The target is a DUF3168 domain-containing protein from Kordiimonas sediminis: MTRFAAGPLQAGVRDVLQASLPVMESIASLYDTVPETAVSPYLYFGASEEVAEDTKTLTGRSITFDLGIVAGSGGQCTVKSLFSLIDTALKDGGLAVSGWSLVSLSLVSARVDANQKTLQGTIAQRTTEGVLRYKALLFQQQS

The starting binder is a nanobody, numbered sequentially along its chain: DVQLQASGGGSVQAGGSLRLSCVASQNVSSFLSVGWYRQVPGSQRERVALIYKDAIIYAGSVEGRFTISRDNAKNSIYLQMNNLKPEDSAVYYCRARRNREYWGQGTQVTVSS

Predicted structure:
């Protein structure tokens, strides 16, 4: 029997962030896989890593996961304000992970990069991208 | 309306001991997990010790030196810190989680060499 928390955690994060999208006026979509037709602004699930944290009696997992933000150059909000909204949603939005007790959720880092794309020798698009990294500690629920 | 009051911080020489206390306004047993975190200026808060059911988890840097405990009758959470080192200097926060996290106001621990 597999005892991985990554799937249930991602599903819980998706539910909380989807419920919060209306207050994130610059963000319309949350992608598992970013389609070629995606138009900024949007969120996406990035890299993740799951490590065993078992005790003598409990199945435990530590998950480090990334959430990506792509904001357009003409956007009216900064990536930093989006960081705050996402952090509030994850910490205060009732994040539940089916089959697991989420006993700790910590921000590891927040990074912002500004990018430009050129087309035919001119700047065609400017984007601001952010990556939030979190660490979750989960224990599998027992009967 | 959950309130956590941390106390017991102070200044101590390296090798010394301190005991932090945190009193909760509600039954400590009602929380999913309780613990102590610390923060050095310019860094994120890091987990120091956490209790979940009968499991106790320590950060590797404090294992063997720090002991977390809980007294349900007094609605209190304690952190006994022995053999303190200068790198243990930080603001220490007690924390409780039910459906969301609740934080104390923090207590400063300063360890001089």
């Amino acid at each position: 029997m597999t005892r991985f928390a990554a799937g249930p955690l991602q599903a819980g994060v998706r539910d909380v962030l989807q419920a919060s999208l209306p207050v994130m006026e610059s963000i319309a979509s949350l992608y598992d896989t970013v389609p070629e037709t995606a138009v900024s602004p949007y969120l996406y699930f990035g890299a993740s890593e799951e490590v065993a944290e078992d005790t003598k009696t409990l199945t435990g997992r530590s998950i480090t996961f990334d959430l990506g933000i792509v904001a357009g150059s003409g956007g009216q909000c900064t990536v930093k304000s989006l960081f705050s909204l996402i952090d509030t949603a994850l910490k205060d939005g009732g994040l539940a992970v089916s089959g697991w007790s989420l006993v700790s959720l910590s921000l590891v880092s927040a990074r912002v990069d500004a990018n430009q794309k050129t087309l035919q020798g001119t700047i065609a698009q400017r984007t601001t991208e952010g990556v939030l990294r979190y660490k979750a500690l989960l224990f599998q629920q027992q009967s | 309306d959950v309130q956590l009051q941390a106390s017991g911080g102070g200044s101590v020489q390296a090798g010394g001991s301190l005991r932090l206390s945190c009193v909760a306004s509600q039954n400590v047993s009602s929380f999913l997990s309780v613990g102590w975190y610390r923060q050095v200026p310019g860094s994120q808060r890091e987990r120091v010790a956490l209790i979940y059911k009968d499991a106790i988890i320590y950060a590797g840097s404090v294992e063997g030196r720090f002991t977390i405990s809980r007294d349900n009758a007094k609605n209190s959470i304690y952190l006994q810190m022995n053999n303190l080192k200068p790198e243990d200097s930080a603001v220490y926060y007690c924390r409780a989680r039910r459906n969301r996290e609740y934080w104390g106001q923090g207590t400063q621990v300063t360890v001089s060499s």

Every structure and outcome here is a computed prediction, and none rests on a binding measurement.

What happens with serine in place of Arg95 and asparagine in place of Arg100, both in the binder's CDR3? The modelled interaction gets stronger, and this mutant becomes the working design. Arg95 gives up a hydrogen bond to the backbone of target Val103, and serine makes no lasting contact. Asn100 still rests against target Asp92, but without arginine's salt bridge. These losses do not explain the gain, and neither swap can be credited alone.

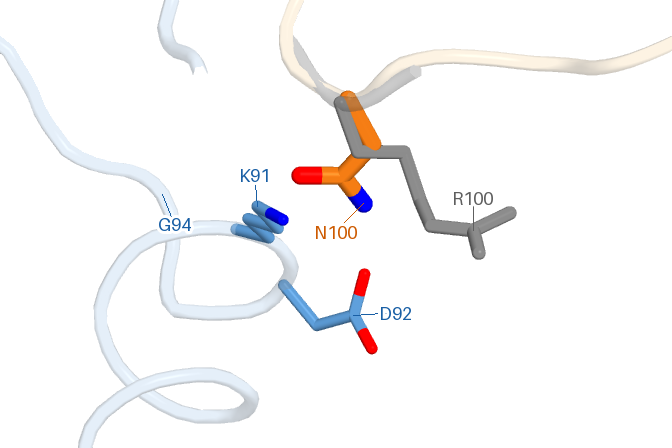
Asparagine in place of Arg100 near target Lys91, Asp92 and Gly94, with the old side chain gray, the new one orange and target residues blue. Here and below, any dashes link polar atoms that lie close in one sampled model; the description keeps to bonds found in a majority of the models.

How does the binder fare with tyrosine in place of both Leu50 and Ile57 in CDR2, plus leucine in place of Arg97 in CDR3? It scores far below the working design, with no reliable pose. Leu50 had packed on target Val103 and Ile57 on Phe139, where tyrosines may be too bulky. Leucine also cannot supply Arg97's hydrogen bond to the backbone of target Leu102.

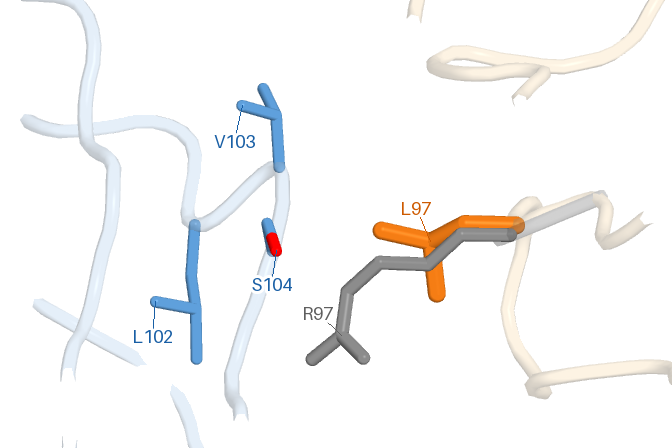
Leucine in place of Arg97, overlaid on the earlier pose, beside target Leu102, Val103 and Ser104.

What does glutamine in place of Ala55 do in CDR2? The mutant is predicted to bind more weakly. Alanine only grazes the target's loop residues Thr55 and Leu58, while glutamine packs on both and hydrogen-bonds to target Thr55 and Thr57. However, the binder's framework loses Gln44's packing on target Leu107 and Arg47's hydrogen bond to Ser104. The longer side chain may shift the binder, trading distant contacts for local ones.

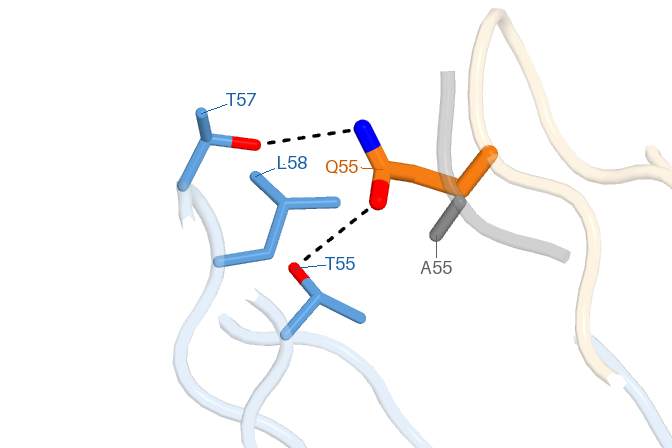
Glutamine in place of Ala55, beside target Thr55, Thr57 and Leu58.

What follows from valine in place of Ile57 together with glycine in place of Arg97? The calculation strongly disfavors the pair, and the binder adopts a different pose. Ile57's packing on target Phe139 gives way to a faint touch of valine on Leu85. Glycine, lacking a side chain, keeps none of Arg97's hold on target Leu102 and Val103.

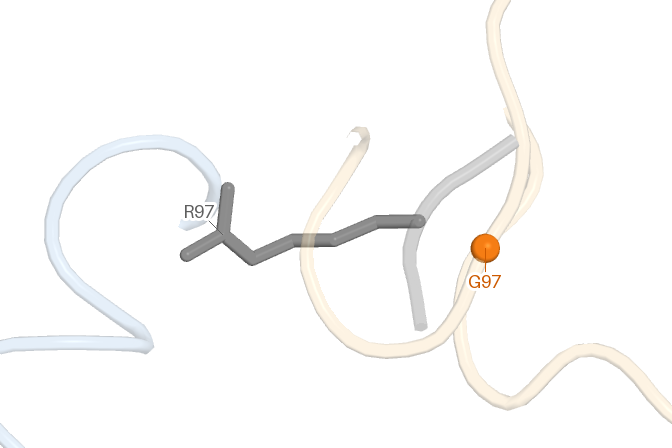
Glycine in place of Arg97, with the old binder overlaid on the new pose and no target residue near enough to draw.

And with phenylalanine in place of Ile57 and methionine in place of Arg97? The modelled interaction gets much weaker, and the binder's placement is uncertain. Methionine resembles arginine's greasy stem but lacks the groups that donate a hydrogen bond to target Leu102. A rigid ring might also fit against target Phe139 less well than isoleucine does.

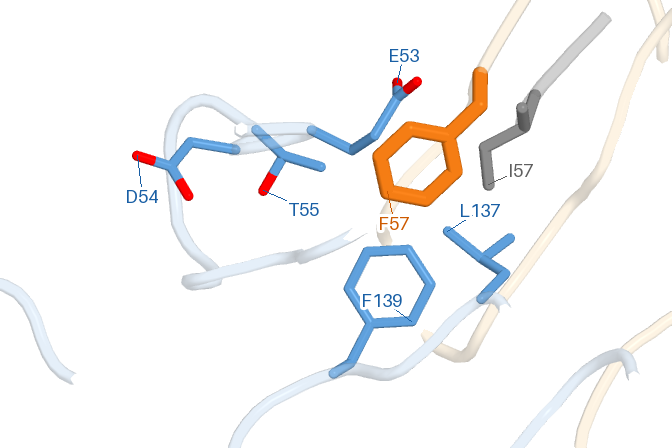
Phenylalanine in place of Ile57, near target Glu53, Asp54, Thr55, Leu137 and Phe139.

What is the effect of isoleucine in place of Ala55 with glycine in place of Asn100? This mutant scores well below the working design. Ile55 packs on target Leu58, while Gly100 leaves Asp92 and just brushes Lys91. Binder Glu101 gains hydrogen bonds to the backbones of target Lys91 and Leu105, but binder Leu32 leaves target Ser101. The framework contacts with Leu107 and Ser104 vanish, as they did with glutamine at 55, hinting that bulk there unsettles the fit.

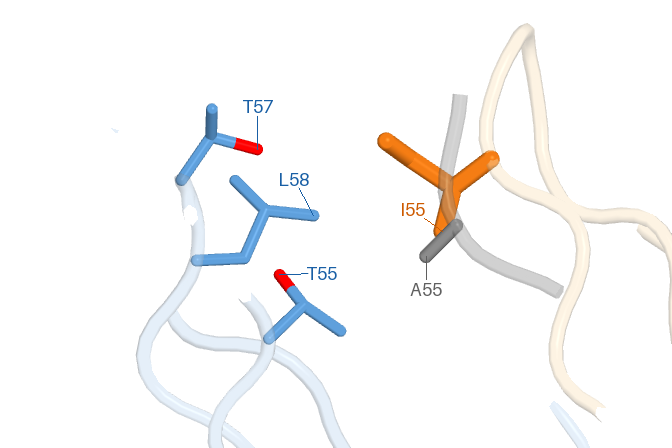
Isoleucine in place of Ala55, beside target Thr55, Thr57 and Leu58.

How do isoleucine in place of Leu32 in CDR1, valine in place of Tyr52 and serine in place of Asp54 in CDR2 turn out? Predicted binding is far weaker, and no dependable pose emerges. Tyr52 had covered target Leu58, Ser101, Val103 and Phe139 and hydrogen-bonded to Ser101, a span that valine is probably too small to fill. Leu32 had also packed on Ser101 and Val103, whereas Asp54 hardly met the target.

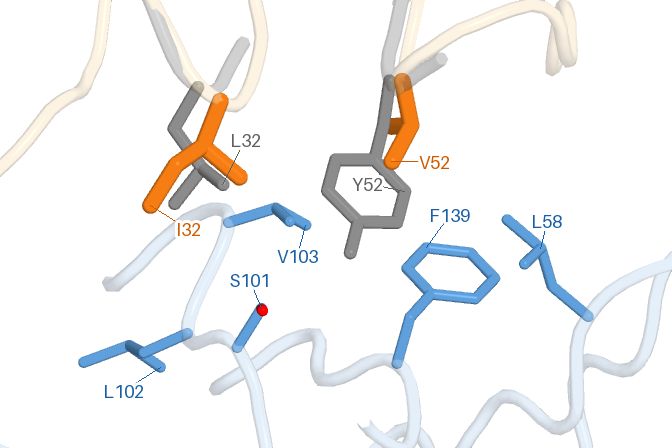
Valine in place of Tyr52 and isoleucine in place of Leu32, near target Leu58, Ser101, Leu102, Val103 and Phe139.

What about valine in place of both Leu50 and Tyr52, with leucine in place of Asn100? The combination is heavily disfavored by the calculation and cannot be placed with confidence. Both valines shorten side chains that had packed on target Val103, plausibly leaving it poorly covered. Leucine, meanwhile, offers nothing polar to target Asp92, against which Asn100 had rested.

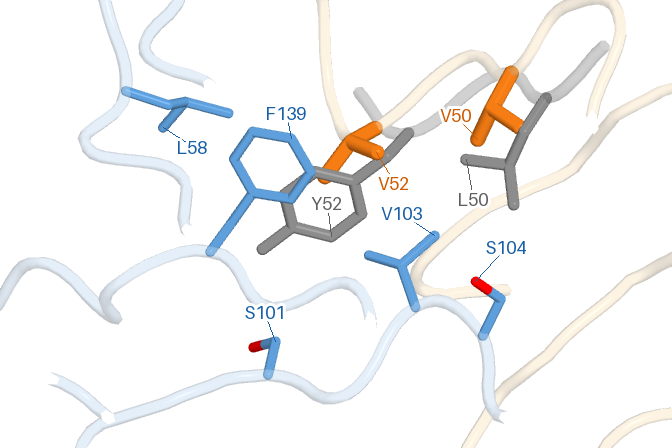
Valine in place of Tyr52 and Leu50, near target Leu58, Ser101, Val103, Ser104 and Phe139.

What comes of tryptophan in place of Ser33 in CDR1 and methionine in place of Arg97? The mutant scores far below the working design and has no trustworthy pose. Ser33 and Arg97 had hydrogen-bonded to the backbones of target Val103 and Leu102, neighbors in one strand. Tryptophan probably crowds that close approach, and methionine cannot replace arginine's bond.

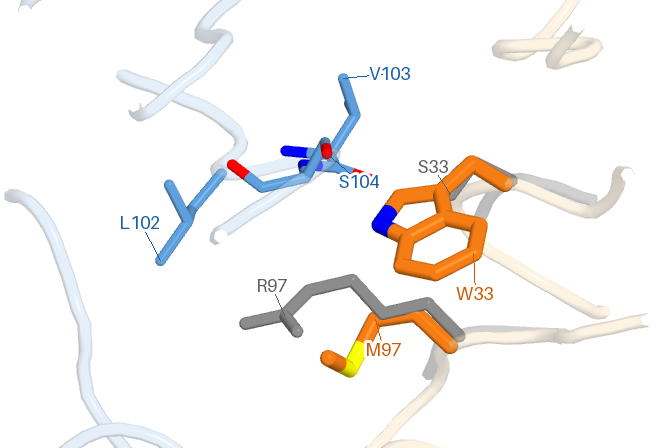
Methionine in place of Arg97 and tryptophan in place of Ser33, overlaid on the earlier pose, beside target Leu102, Val103 and Ser104.

What does threonine in place of Ser33 do on its own? The modelled interaction gets much weaker. Threonine keeps the hydrogen bond to the backbone of target Val103 and adds packing on that residue. Yet binder Leu32 loses Val103, and binder Arg47 loses its bond to target Ser104. Even an extra methyl group seems enough to disturb the fit.

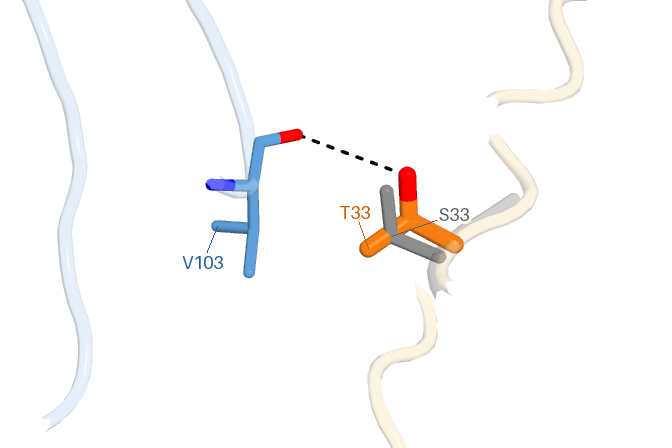
Threonine in place of Ser33, beside target Val103.

How does lysine in place of Arg97 compare? It is predicted to bind more weakly. Lysine retains the positive charge and the packing on target Leu102 and Val103, but the hydrogen bond to Leu102's backbone disappears, and binder Asn100 comes off target Asp92. This suggests that the reach and shape of arginine's guanidinium group matter beyond its charge.

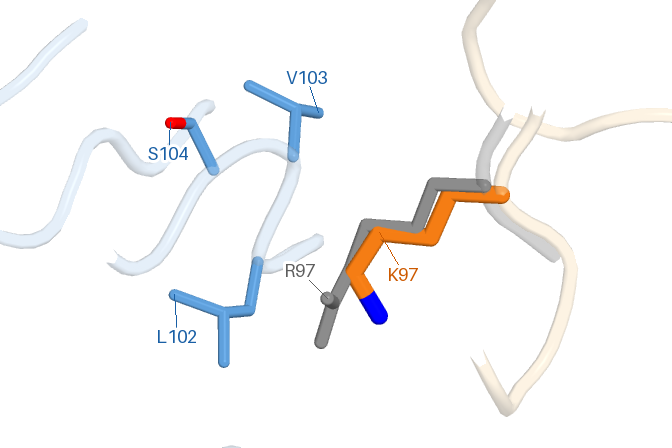
Lysine in place of Arg97, beside target Leu102, Val103 and Ser104.

What happens with isoleucine in place of Ser33 and glutamate in place of Arg97? The calculation strongly disfavors this mutant and finds no convincing pose. Isoleucine is branched like threonine and lacks a hydroxyl for the backbone of target Val103. Glutamate cannot donate a hydrogen bond to the backbone of Leu102, so both links to the strand are probably gone.

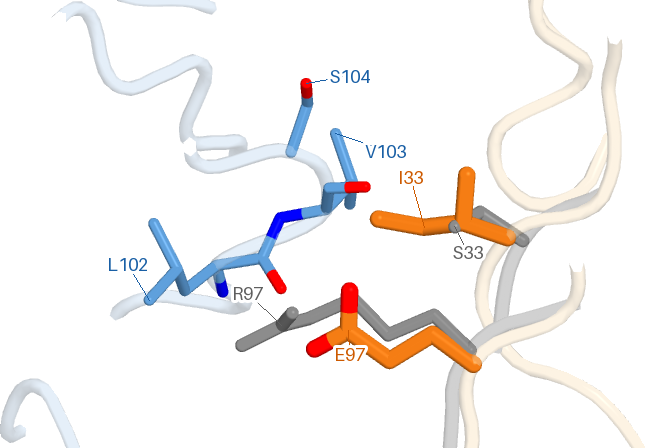
Glutamate in place of Arg97 and isoleucine in place of Ser33, overlaid on the earlier pose, beside target Leu102, Val103 and Ser104.

What results from phenylalanine in place of Tyr52, with tyrosine in place of Asn100 and aspartate in place of Glu101 in CDR3? This mutant scores above the working design and takes over from it, carrying all three swaps forward. Phe52 loses the hydrogen bond to target Ser101 but still packs on Leu58, Ser101, Val103 and Phe139, so the ring appears to matter more than the hydroxyl on this mostly greasy patch. Tyr100 leaves target Asp92 and only skims Lys91. Binder Asp101 lightly touches target Leu105, where glutamate had no stable contact. The source of the gain is unclear.

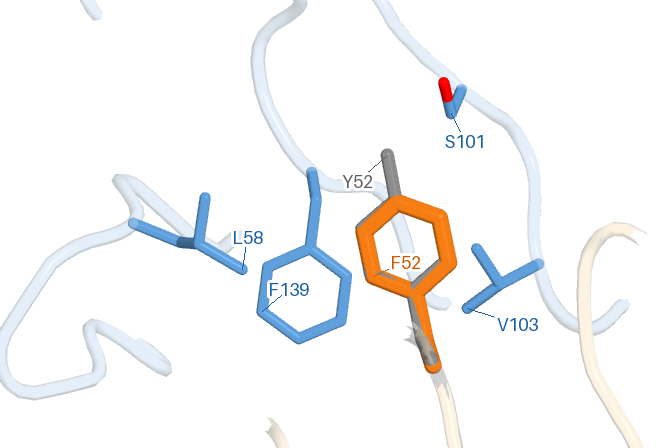
Phenylalanine in place of Tyr52, among target Leu58, Ser101, Val103 and Phe139.

What does leucine in place of Ile57 change? The modelled interaction gets weaker. In the working design Ile57 now packs on target Leu137 as well as Phe139, and leucine meets the same residues. The contacts leave the drop unexplained, though isoleucine's branching may fit this surface better.

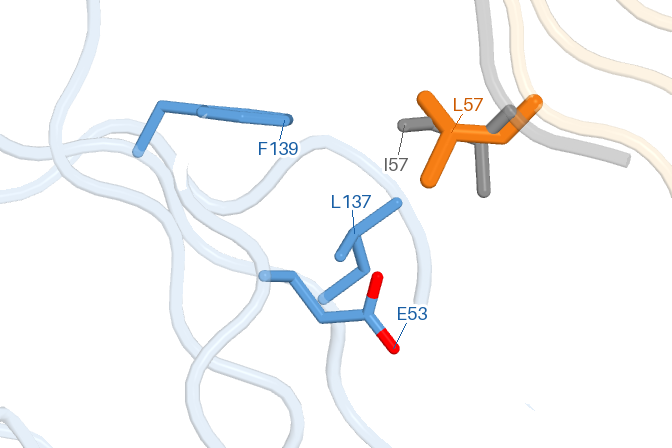
Leucine in place of Ile57, near target Glu53, Leu137 and Phe139.

How does the binder respond to phenylalanine in place of Leu50 and leucine in place of Phe52? Predicted binding weakens sharply, leaving the pose in doubt. The composition is unchanged, but the ring moves from the broad patch around target Leu58 and Phe139 to a position where leucine had packed only on Val103. That may crowd one spot and underfill the other.

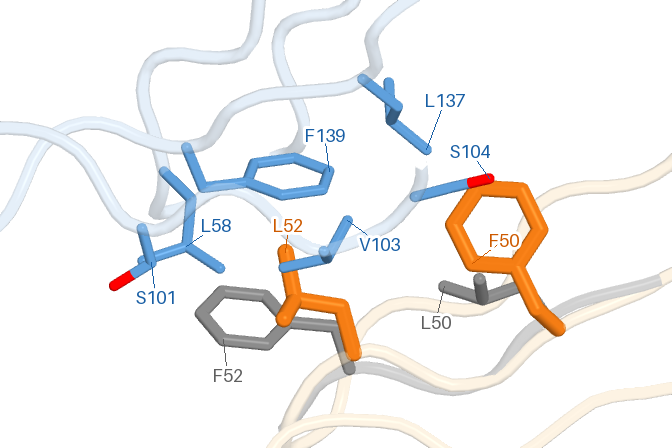
Leucine in place of Phe52 and phenylalanine in place of Leu50, overlaid on the earlier pose, near target Leu58, Ser101, Val103, Ser104, Leu137 and Phe139.

What of isoleucine in place of Leu32, histidine in place of Ser33 and proline in place of Asp101? Together they score far below the working design, without a reliable pose. Leu32 had packed on target Val103 and Ser33 had bonded to its backbone, where histidine is probably too large. Asp101 had only grazed target Leu105, but proline could reshape CDR3.

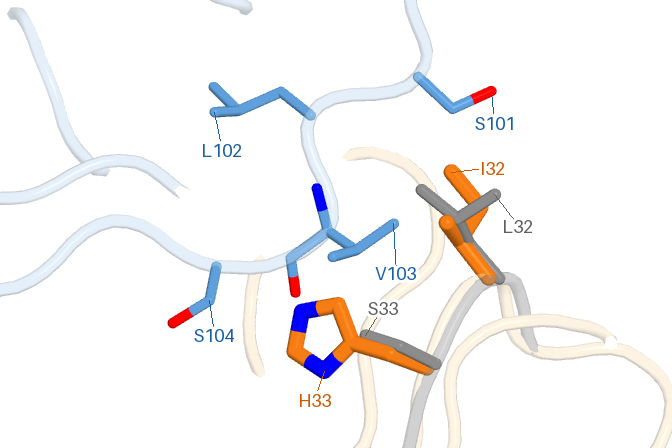
Isoleucine in place of Leu32 and histidine in place of Ser33, overlaid on the earlier pose, near target Ser101, Leu102, Val103 and Ser104.

What is the outcome of arginine in place of Tyr100? The mutant is predicted to bind more tightly and becomes the working design. Tyrosine scarcely reached target Lys91, whereas arginine restores the starting salt bridge to Asp92 on the target's helix. This lone swap points to a benefit from charge pairing, and suggests that the first mutant may have gained despite losing its Arg100.

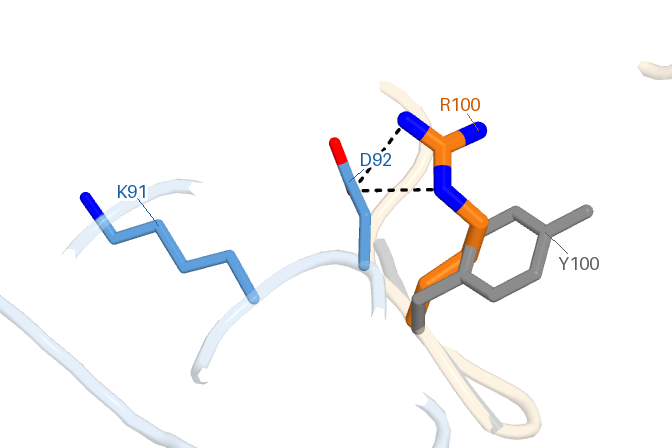
Arginine in place of Tyr100, beside target Lys91 and Asp92.

How do tyrosine in place of Ile57, tryptophan in place of Arg97 and glutamine in place of Asn99 in CDR3 fare? The modelled interaction gets far weaker, and the pose is unresolved. Large rings replace both Ile57, which fitted against target Leu137 and Phe139, and Arg97, which held Leu102 and Val103. Either could spoil the fit, while Asn99 had only brushed target Lys91.

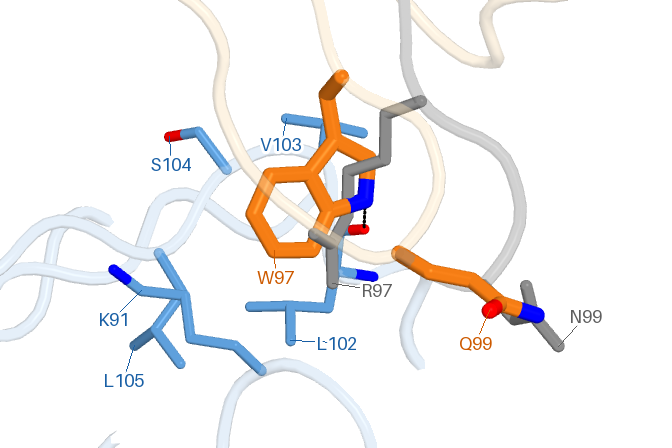
Tryptophan in place of Arg97 and glutamine in place of Asn99, near target Lys91, Leu102, Val103, Ser104 and Leu105.

The best design overall carries phenylalanine in place of Tyr52, serine in place of Arg95 and aspartate in place of Glu101, with Arg100 restored. It scores far above the start, although its predicted interface is only moderately certain.

Its sequence is: DVQLQASGGGSVQAGGSLRLSCVASQNVSSFLSVGWYRQVPGSQRERVALIFKDAIIYAGSVEGRFTISRDNAKNSIYLQMNNLKPEDSAVYYCSARRNRDYWGQGTQVTVSS

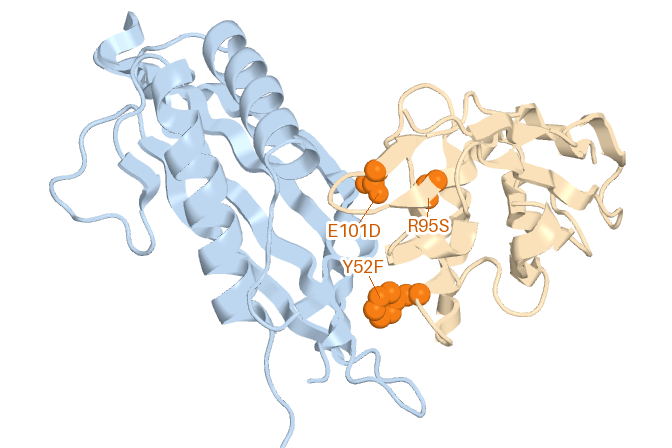
The whole final complex, with the target pale blue, the binder pale orange and side chains that differ from the start as orange spheres.

The predictions favor a binder that fits closely along the target strand around Val103. A small serine at binder position 33 and an arginine at 97 hydrogen-bond to that strand's backbone. Leu32 and Leu50 pack on Val103, an aromatic ring at 52 spans the patch from Leu58 to Phe139, and isoleucine at 57 covers Leu137 and Phe139. Arginine at 100 pairs with target Asp92. In the framework, Tyr37 and Arg47 hydrogen-bond to target Ser104 and Gln44 packs on Leu107, although Arg47 sits near the like charge of target Lys135.

The calculation disfavors enlarging binder Ser33 or Ala55, and even the conservative swaps of lysine in place of Arg97 and leucine in place of Ile57. Removing the ring at 52 or replacing Leu32 or Leu50 also looks costly, though these swaps appear only in combinations. Above all, the predictions favor preserving the whole fit over adding local contacts that displace others.